User: The target is a bacterial 5'(3')-deoxyribonucleotidase: MLRLTLDMDDVMANTHEKLVNIILNDFSTSLTEKELYSRALKDLLHPKQLTKLHKIINSPGFFANVEVKKDAIETVHTLSKYYEIFVATACMEFPNSFRDKFDWLHKHFSFIPWTNIVFCGYKNILYSDYLIDDHPRNLAGFKGEGILFTAPHNLSETGYRRVSDWSEVAELFLPIV

The starting design is a 77-residue minibinder: HSGPLTAAERRAARALAALEALRAPARRENPDEVIVRFDLDAGVIQLPGIGSPEAKRLFLELIDNASEIFRERRRAQ

Co-folded model of the target and the binder:
Amino acid sequence: MLRLTLDMDDVMANTHEKLVNIILNDFSTSLTEKELYSRALKDLLHPKQLTKLHKIINSPGFFANVEVKKDAIETVHTLSKYYEIFVATACMEFPNSFRDKFDWLHKHFSFIPWTNIVFCGYKNILYSDYLIDDHPRNLAGFKGEGILFTAPHNLSETGYRRVSDWSEVAELFLPIV
Amino acid sequence: HSGPLTAAERRAARALAALEALRAPARRENPDEVIVRFDLDAGVIQLPGIGSPEAKRLFLELIDNASEIFRERRRAQ
């Protein structure tokens, strides 16, 4: 059975959506929702706003209520019948997120064994046939086939096979029936 | 000469040693599988292939102590 590894944030989890809502509700900004989905937040926010956002992300419990991406639970469950599913997620920038992300995955994706959860900084250490990730830097140097999940910060990226939602992942990986 | 281990580092070291003892019998079930990886300098925590309640408890202990270690490192800068 081939191994398919998934990133958590903005692949399985709507982390960007939570950040957009915080910015719109709690930051005094003229930015619109449309603009906040148009490019990387680091290119839209002032450095002091980015520092404030970083502190919020590192708050205990921040990841506990992040919403699941549309169709992710059902599609990943179906994929788990054909692929060995792993999740690889980075926590080192946000030390309070390790347990919250573990518990989040158990809550929403309980069919993924906890032994298949990897906390790592560099994705090039992964032993996997496929990796689906929204960050090109995580796909660079990955030894299997990297697949780019569309996100606001990667809209102009070329050089990787791209999927924009979980229905496109299903089309790519599930048998034609 | 590095200083003495913190309480969180000692707890992580003990949990890791216990997990490694559990992992040794299973290390040859899949030659391509990572047996155990716990390297906080490379930012890696991985424990594939052991599903027992004891292994889960020890893994949760590792990630809780890793959180404390990284918090301590950020404060010390």

Where do they meet?

Advisor: The binder's second strand pairs with the target backbone at Phe119 and Gly121. Its second helix covers a largely hydrophobic target patch that includes Met92, Pro95, Phe98, Phe102 and Trp114. All structures and binding effects here are computed, not measured.

User: The first trial is F70L. Binder Phe70, on that helix, rests against target Met92, Pro95 and Phe98. What happens?

Advisor: The substitution is predicted to strengthen binding greatly, so this variant becomes the parent, the design that further substitutions build on. Leu70 keeps the same partners, while binder Arg37, Ile45 and Ala66 gain contacts with target Tyr127, Met92 and Phe98, respectively. A smaller hydrophobic side chain may let the binder settle closer.

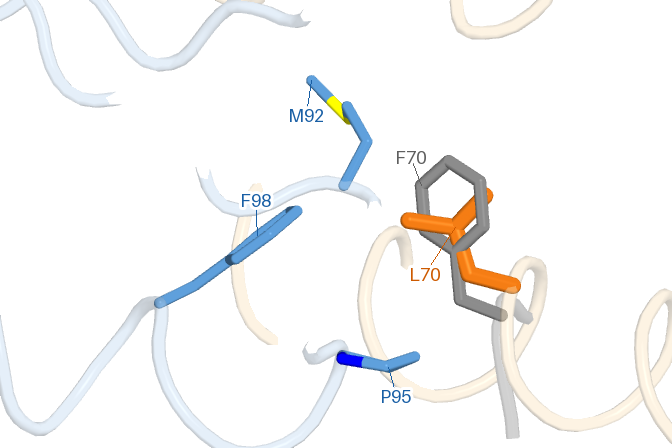
F70L beside target Met92, Pro95 and Phe98, with the old side chain gray, the new one orange and target residues blue. Throughout, dashed lines are the polar contacts of just the one model drawn; some don't hold up in repeat predictions, and the text doesn't count them.

User: What about R37H with I45L? Arg37, on the binder's first strand, touches target Tyr127. Ile45, on its second, meets target Met92, Phe98 and Phe119.

Advisor: Predicted binding is much weaker, and the parent stays. His37 has no stable partner, and Leu45 loses target Met92 while keeping the other contacts and the backbone pairing. Either loss of packing could be responsible.

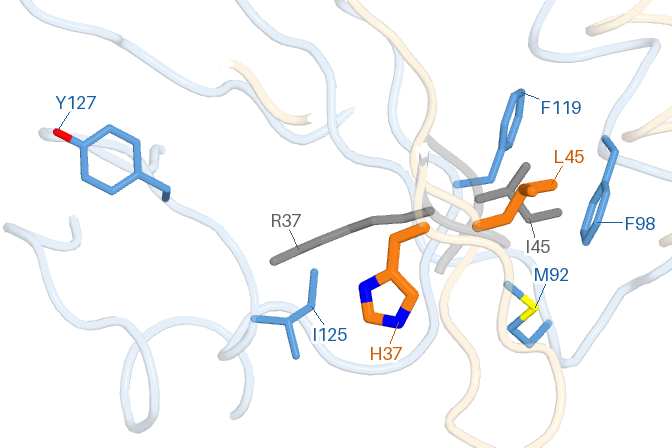
R37H and I45L with target Met92, Phe98, Phe119, Ile125 and Tyr127.

User: In the binder helix, Arg71 lies against target Pro95 and hydrogen-bonds to Asn96. How does R71N fare?

Advisor: It is predicted to bind better and is carried forward. Asn71 makes the same contacts. Binder Ser67 gains packing against target Pro95, while binder Leu70 and Arg74 lose touch with target Met92. The contacts do not clearly explain the gain, though a shorter side chain may cost less to hold still.

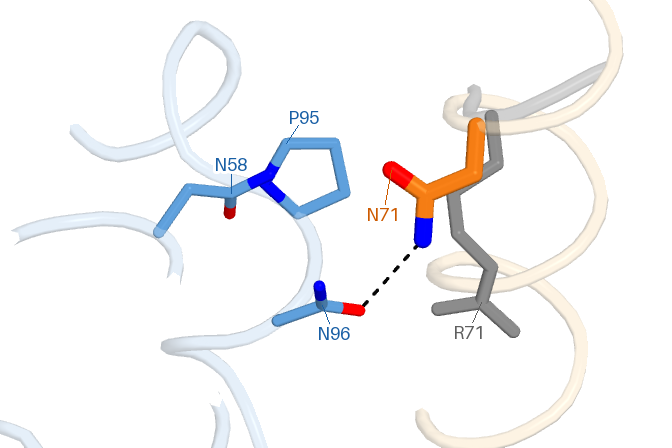
R71N with target Asn58, Pro95 and Asn96.

User: And G43I with V44W? On the binder strand, Gly43 forms a backbone hydrogen bond with target Gly121, and Val44 touches target Ile125.

Advisor: This is a far poorer predicted binder, so neither substitution is kept. Ile43 reaches target Phe98, and Trp44 meets target Ile125 and Leu126, but the backbone bonds to target Gly121 and Phe119 disappear. Binder Ile45 also loses target Met92 and Phe98. Together, the new side chains probably pry the paired strands apart.

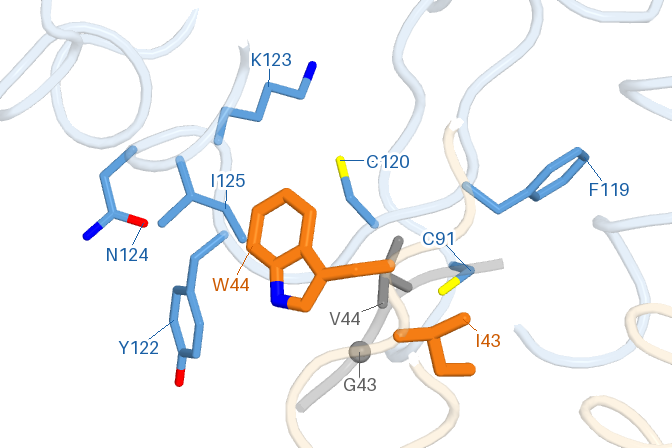
G43I and V44W near target Phe119, Cys120, Tyr122 and Ile125.

User: What do L47V and K56F do together? Binder Leu47, on the strand, contacts target Trp114, and Lys56, on the binder helix, contacts target Phe102 and Trp114.

Advisor: They are predicted to weaken binding sharply, leaving the parent unchanged. Neither new residue holds a lasting target contact. Losing cover over those aromatic rings is a plausible cause, but this trial cannot divide the blame.

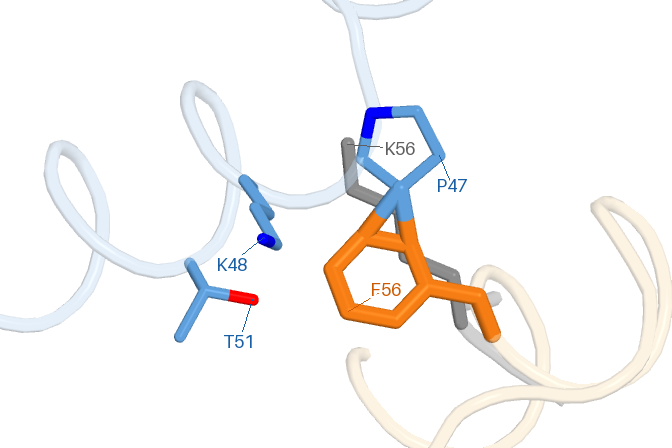
K56F, with the old binder laid onto the new pose, near target Pro47, Lys48 and Thr51.

User: Suppose L47V comes with P48Y instead. Binder Leu47 meets target Trp114, while Pro48 only grazes target Thr115.

Advisor: Predicted binding is stronger, and both substitutions enter the parent. Here Val47 holds on to target Trp114. Tyr48 hydrogen-bonds to target Glu84 and lies against Phe86 and Thr115, although binder Ile45 gives up some packing. Tyrosine's ring and hydroxyl seem suited to this mixed aromatic and polar surface, but neither substitution is tested alone. Valine is evidently acceptable in this setting, which casts suspicion on K56F in the previous trial.

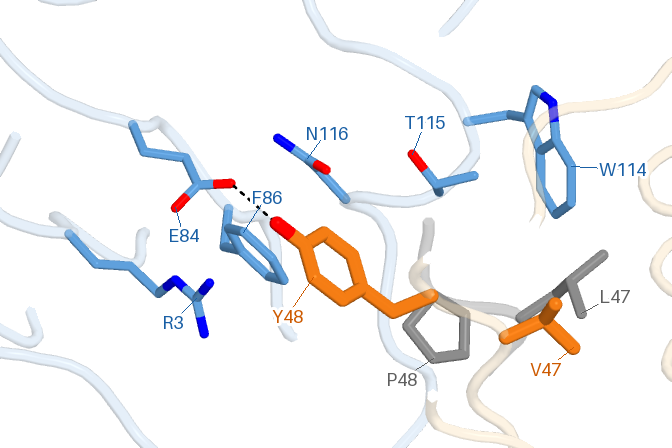
L47V and P48Y with target Arg3, Glu84, Phe86, Trp114, Thr115 and Asn116.

User: Asp64, in the binder helix, forms a salt bridge with target Arg99. What follows from D64Q?

Advisor: The variant is predicted to bind far worse and is dropped. It cannot be placed reliably on the target, so its contacts are unknown. Glutamine is neutral, which suggests that the negative charge opposite the arginine matters.

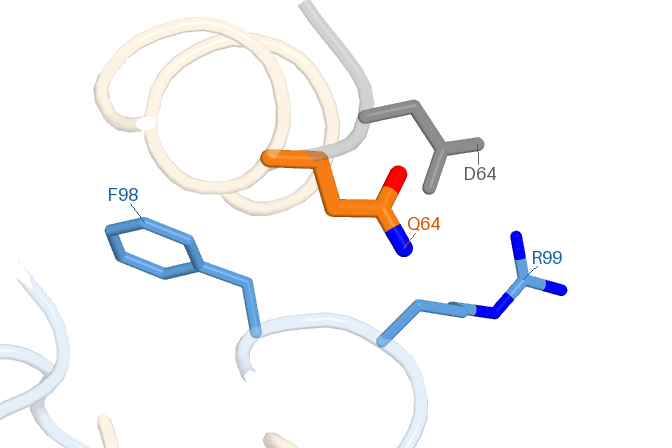
D64Q laid onto the parent's pose, beside target Phe98 and Arg99.

User: How about L40I, in a binder loop where Leu40 touches target Met92?

Advisor: Predicted binding is about the same, and the parent keeps leucine. Ile40 makes no consistent contact, but binder Ile45 regains target Met92, perhaps compensating.

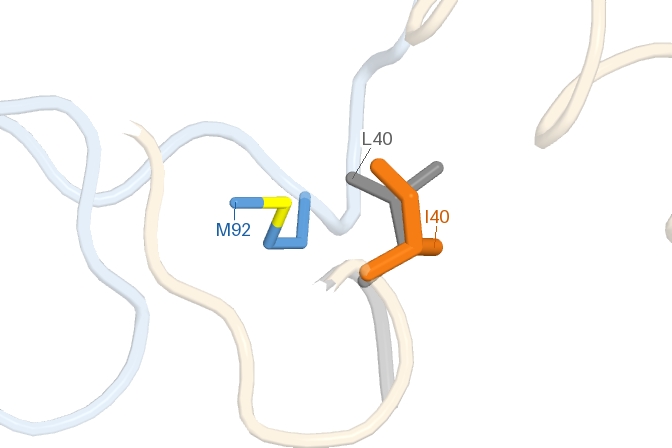
L40I beside target Met92.

User: Gly51, in another binder loop, brushes target Trp114 and Thr115. What does G51R do?

Advisor: It is predicted to weaken binding greatly, so glycine stays. No dependable bound arrangement emerges. The loop may need glycine's backbone freedom, or it may lack room for a long, charged side chain.

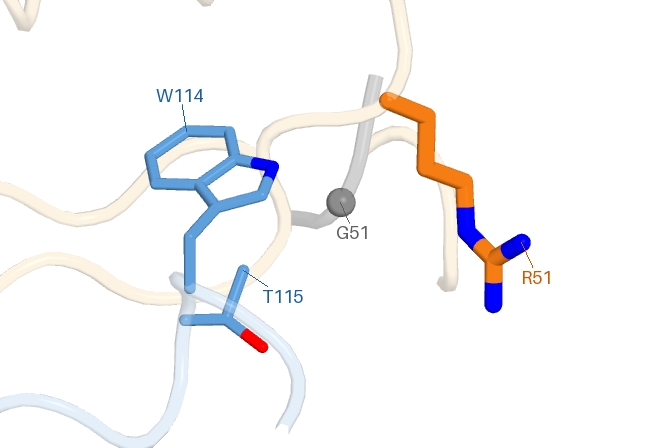
G51R near target Trp114 and Thr115.

User: Binder Asn71 sits against target Pro95 and hydrogen-bonds to Asn96. What about N71H?

Advisor: That makes a much poorer predicted binder, and asparagine is retained. The complex is too uncertain to read contacts from. Since both arginine and asparagine make the hydrogen bond, histidine's rigid ring may present its polar atoms at an unsuitable angle.

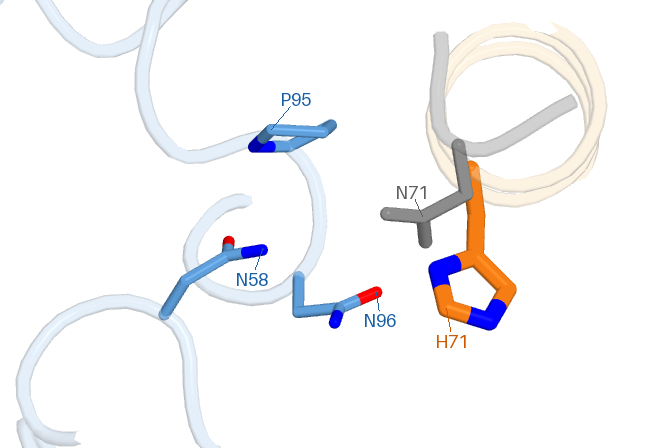
N71H with target Asn58, Pro95 and Asn96.

User: What happens with G43M, where binder Gly43 pairs with the backbone of target Gly121?

Advisor: Predicted binding hardly changes, so the parent stands. Met43 preserves the backbone bond and adds packing against target Met92, Gly121 and Tyr122, while binder Ile45 trades target Phe98 for Phe119. The position can apparently take a flexible side chain with the pairing intact, yet the added contact brings no clear benefit.

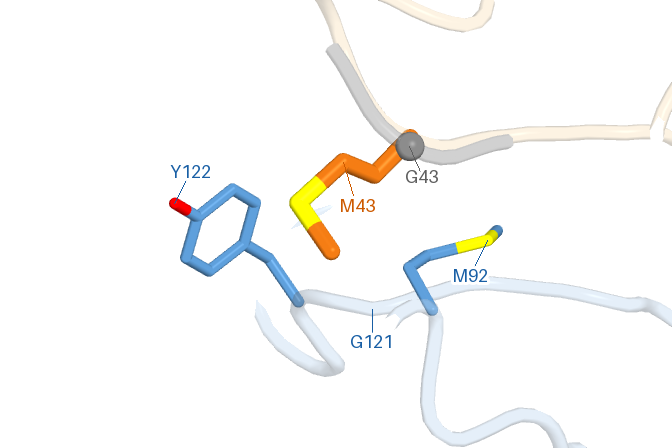
G43M with target Met92, Gly121 and Tyr122.

User: And S67Q with L70Y? Binder Ser67 hydrogen-bonds to the backbone of target Pro95, and Leu70 nestles among target Met92, Pro95 and Phe98.

Advisor: The pair is predicted to weaken binding severely and is set aside. The variant has no trustworthy placement. Both substitutions add bulk near target Pro95, so crowding is plausible. That would agree with leucine outperforming phenylalanine at position 70, though glutamine could also be at fault.

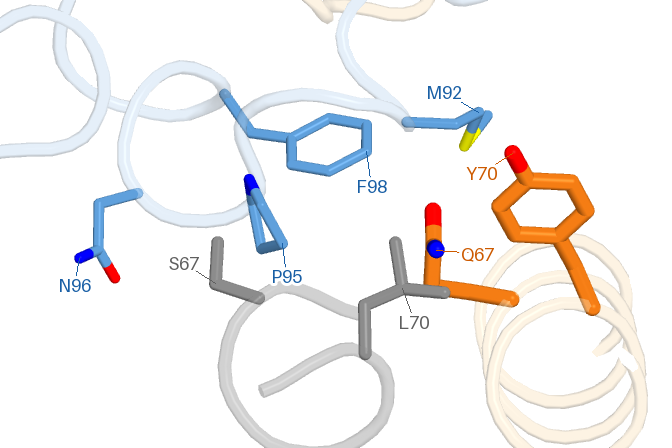
S67Q and L70Y laid onto the parent's pose, with target Met92, Pro95, Asn96 and Phe98.

User: Binder Val44 leans on target Ile125. How does V44I compare?

Advisor: It is predicted to bind about equally well, and valine remains. Ile44 touches the same residue. Both side chains are beta-branched and suit a strand, which probably makes the exchange easy.

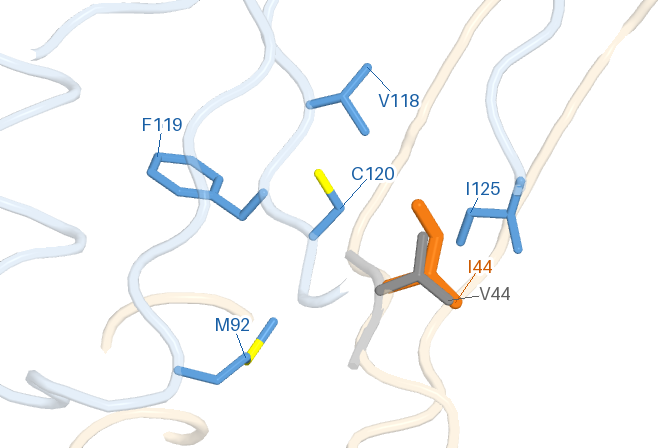
V44I with target Met92, Val118, Phe119, Cys120 and Ile125.

User: What about L70I, given binder Leu70's contacts with target Met92, Pro95 and Phe98?

Advisor: Predicted binding is essentially level, so the substitution is not adopted. Ile70 keeps those partners, suggesting that this spot accepts either branching pattern in an aliphatic side chain of this size.

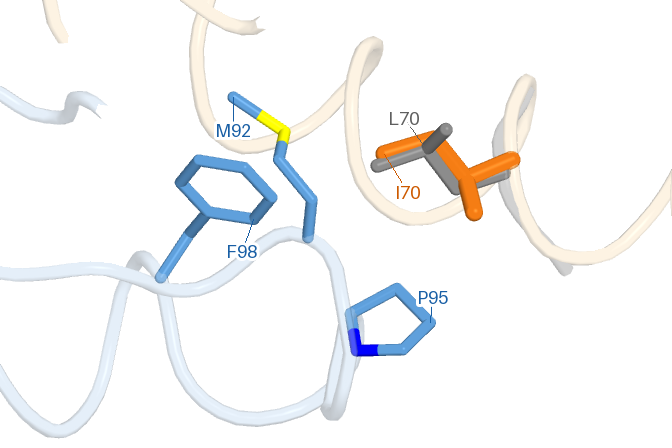
L70I beside target Met92, Pro95 and Phe98.

User: Ile63, in the binder helix, touches target Phe98, Arg99, Phe102 and Phe119. What does I63Y give?

Advisor: Predicted binding is far weaker, and the parent keeps isoleucine. No convincing bound position is found. Isoleucine is closely surrounded, so a larger ring with a polar hydroxyl probably cannot fit.

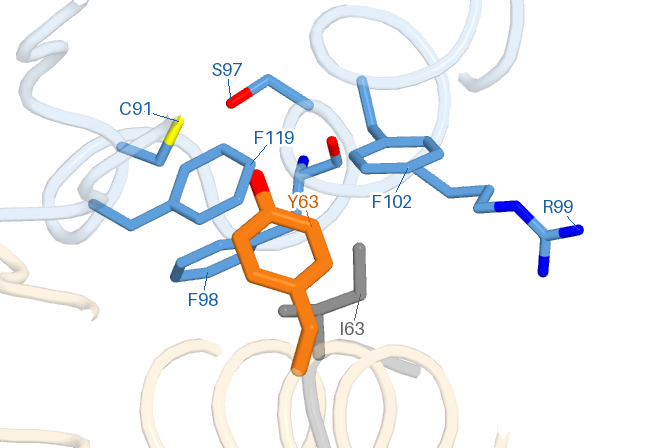
I63Y laid onto the parent's pose, among target Phe98, Arg99, Phe102 and Phe119.

User: Which design is best overall?

Advisor: The one carrying L47V, P48Y, F70L and R71N, which is predicted to bind far better than the start: HSGPLTAAERRAARALAALEALRAPARRENPDEVIVRFDLDAGVIQVYGIGSPEAKRLFLELIDNASEILNERRRAQ

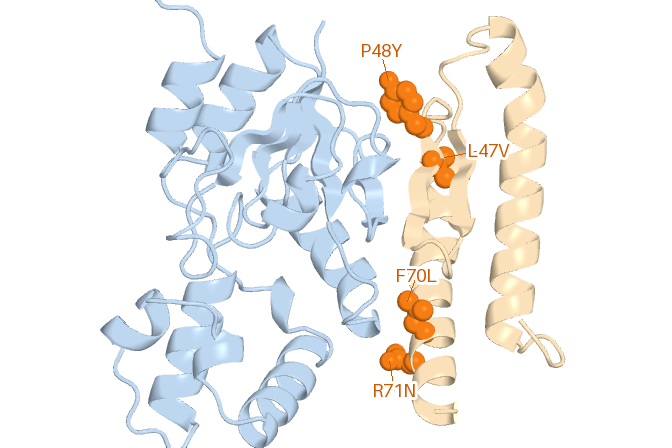
The final complex, with the target pale blue, the binder pale orange and side chains that differ from the start as orange spheres.

User: What does this target want from a binder?

Advisor: The predictions favor a paired strand beside a closely fitting helix. Binder positions 43 and 45 should keep their backbone bonds to target Gly121 and Phe119, with valine or isoleucine at 44. Binder Val47 and Tyr48 are favored together, reaching target Trp114, Glu84 and Phe86, and glycine is preferred over arginine at loop position 51.

On the helix, binder Lys56, Phe59, Leu60 and Ile63 cover the target's aromatic patch, although positions 59 and 60 are never varied. The predictions also favor aspartate at 64 opposite target Arg99, leucine or isoleucine at 70, and asparagine at 71 beside target Asn96, with binder Ser67 and Arg74 bonding to the target backbone.

They argue against neutralizing position 64 and against the rings tried at 63, 70 and 71. The pairs R37H with I45L, G43I with V44W, L47V with K56F, and S67Q with L70Y are also disfavored, though each member's share is unresolved.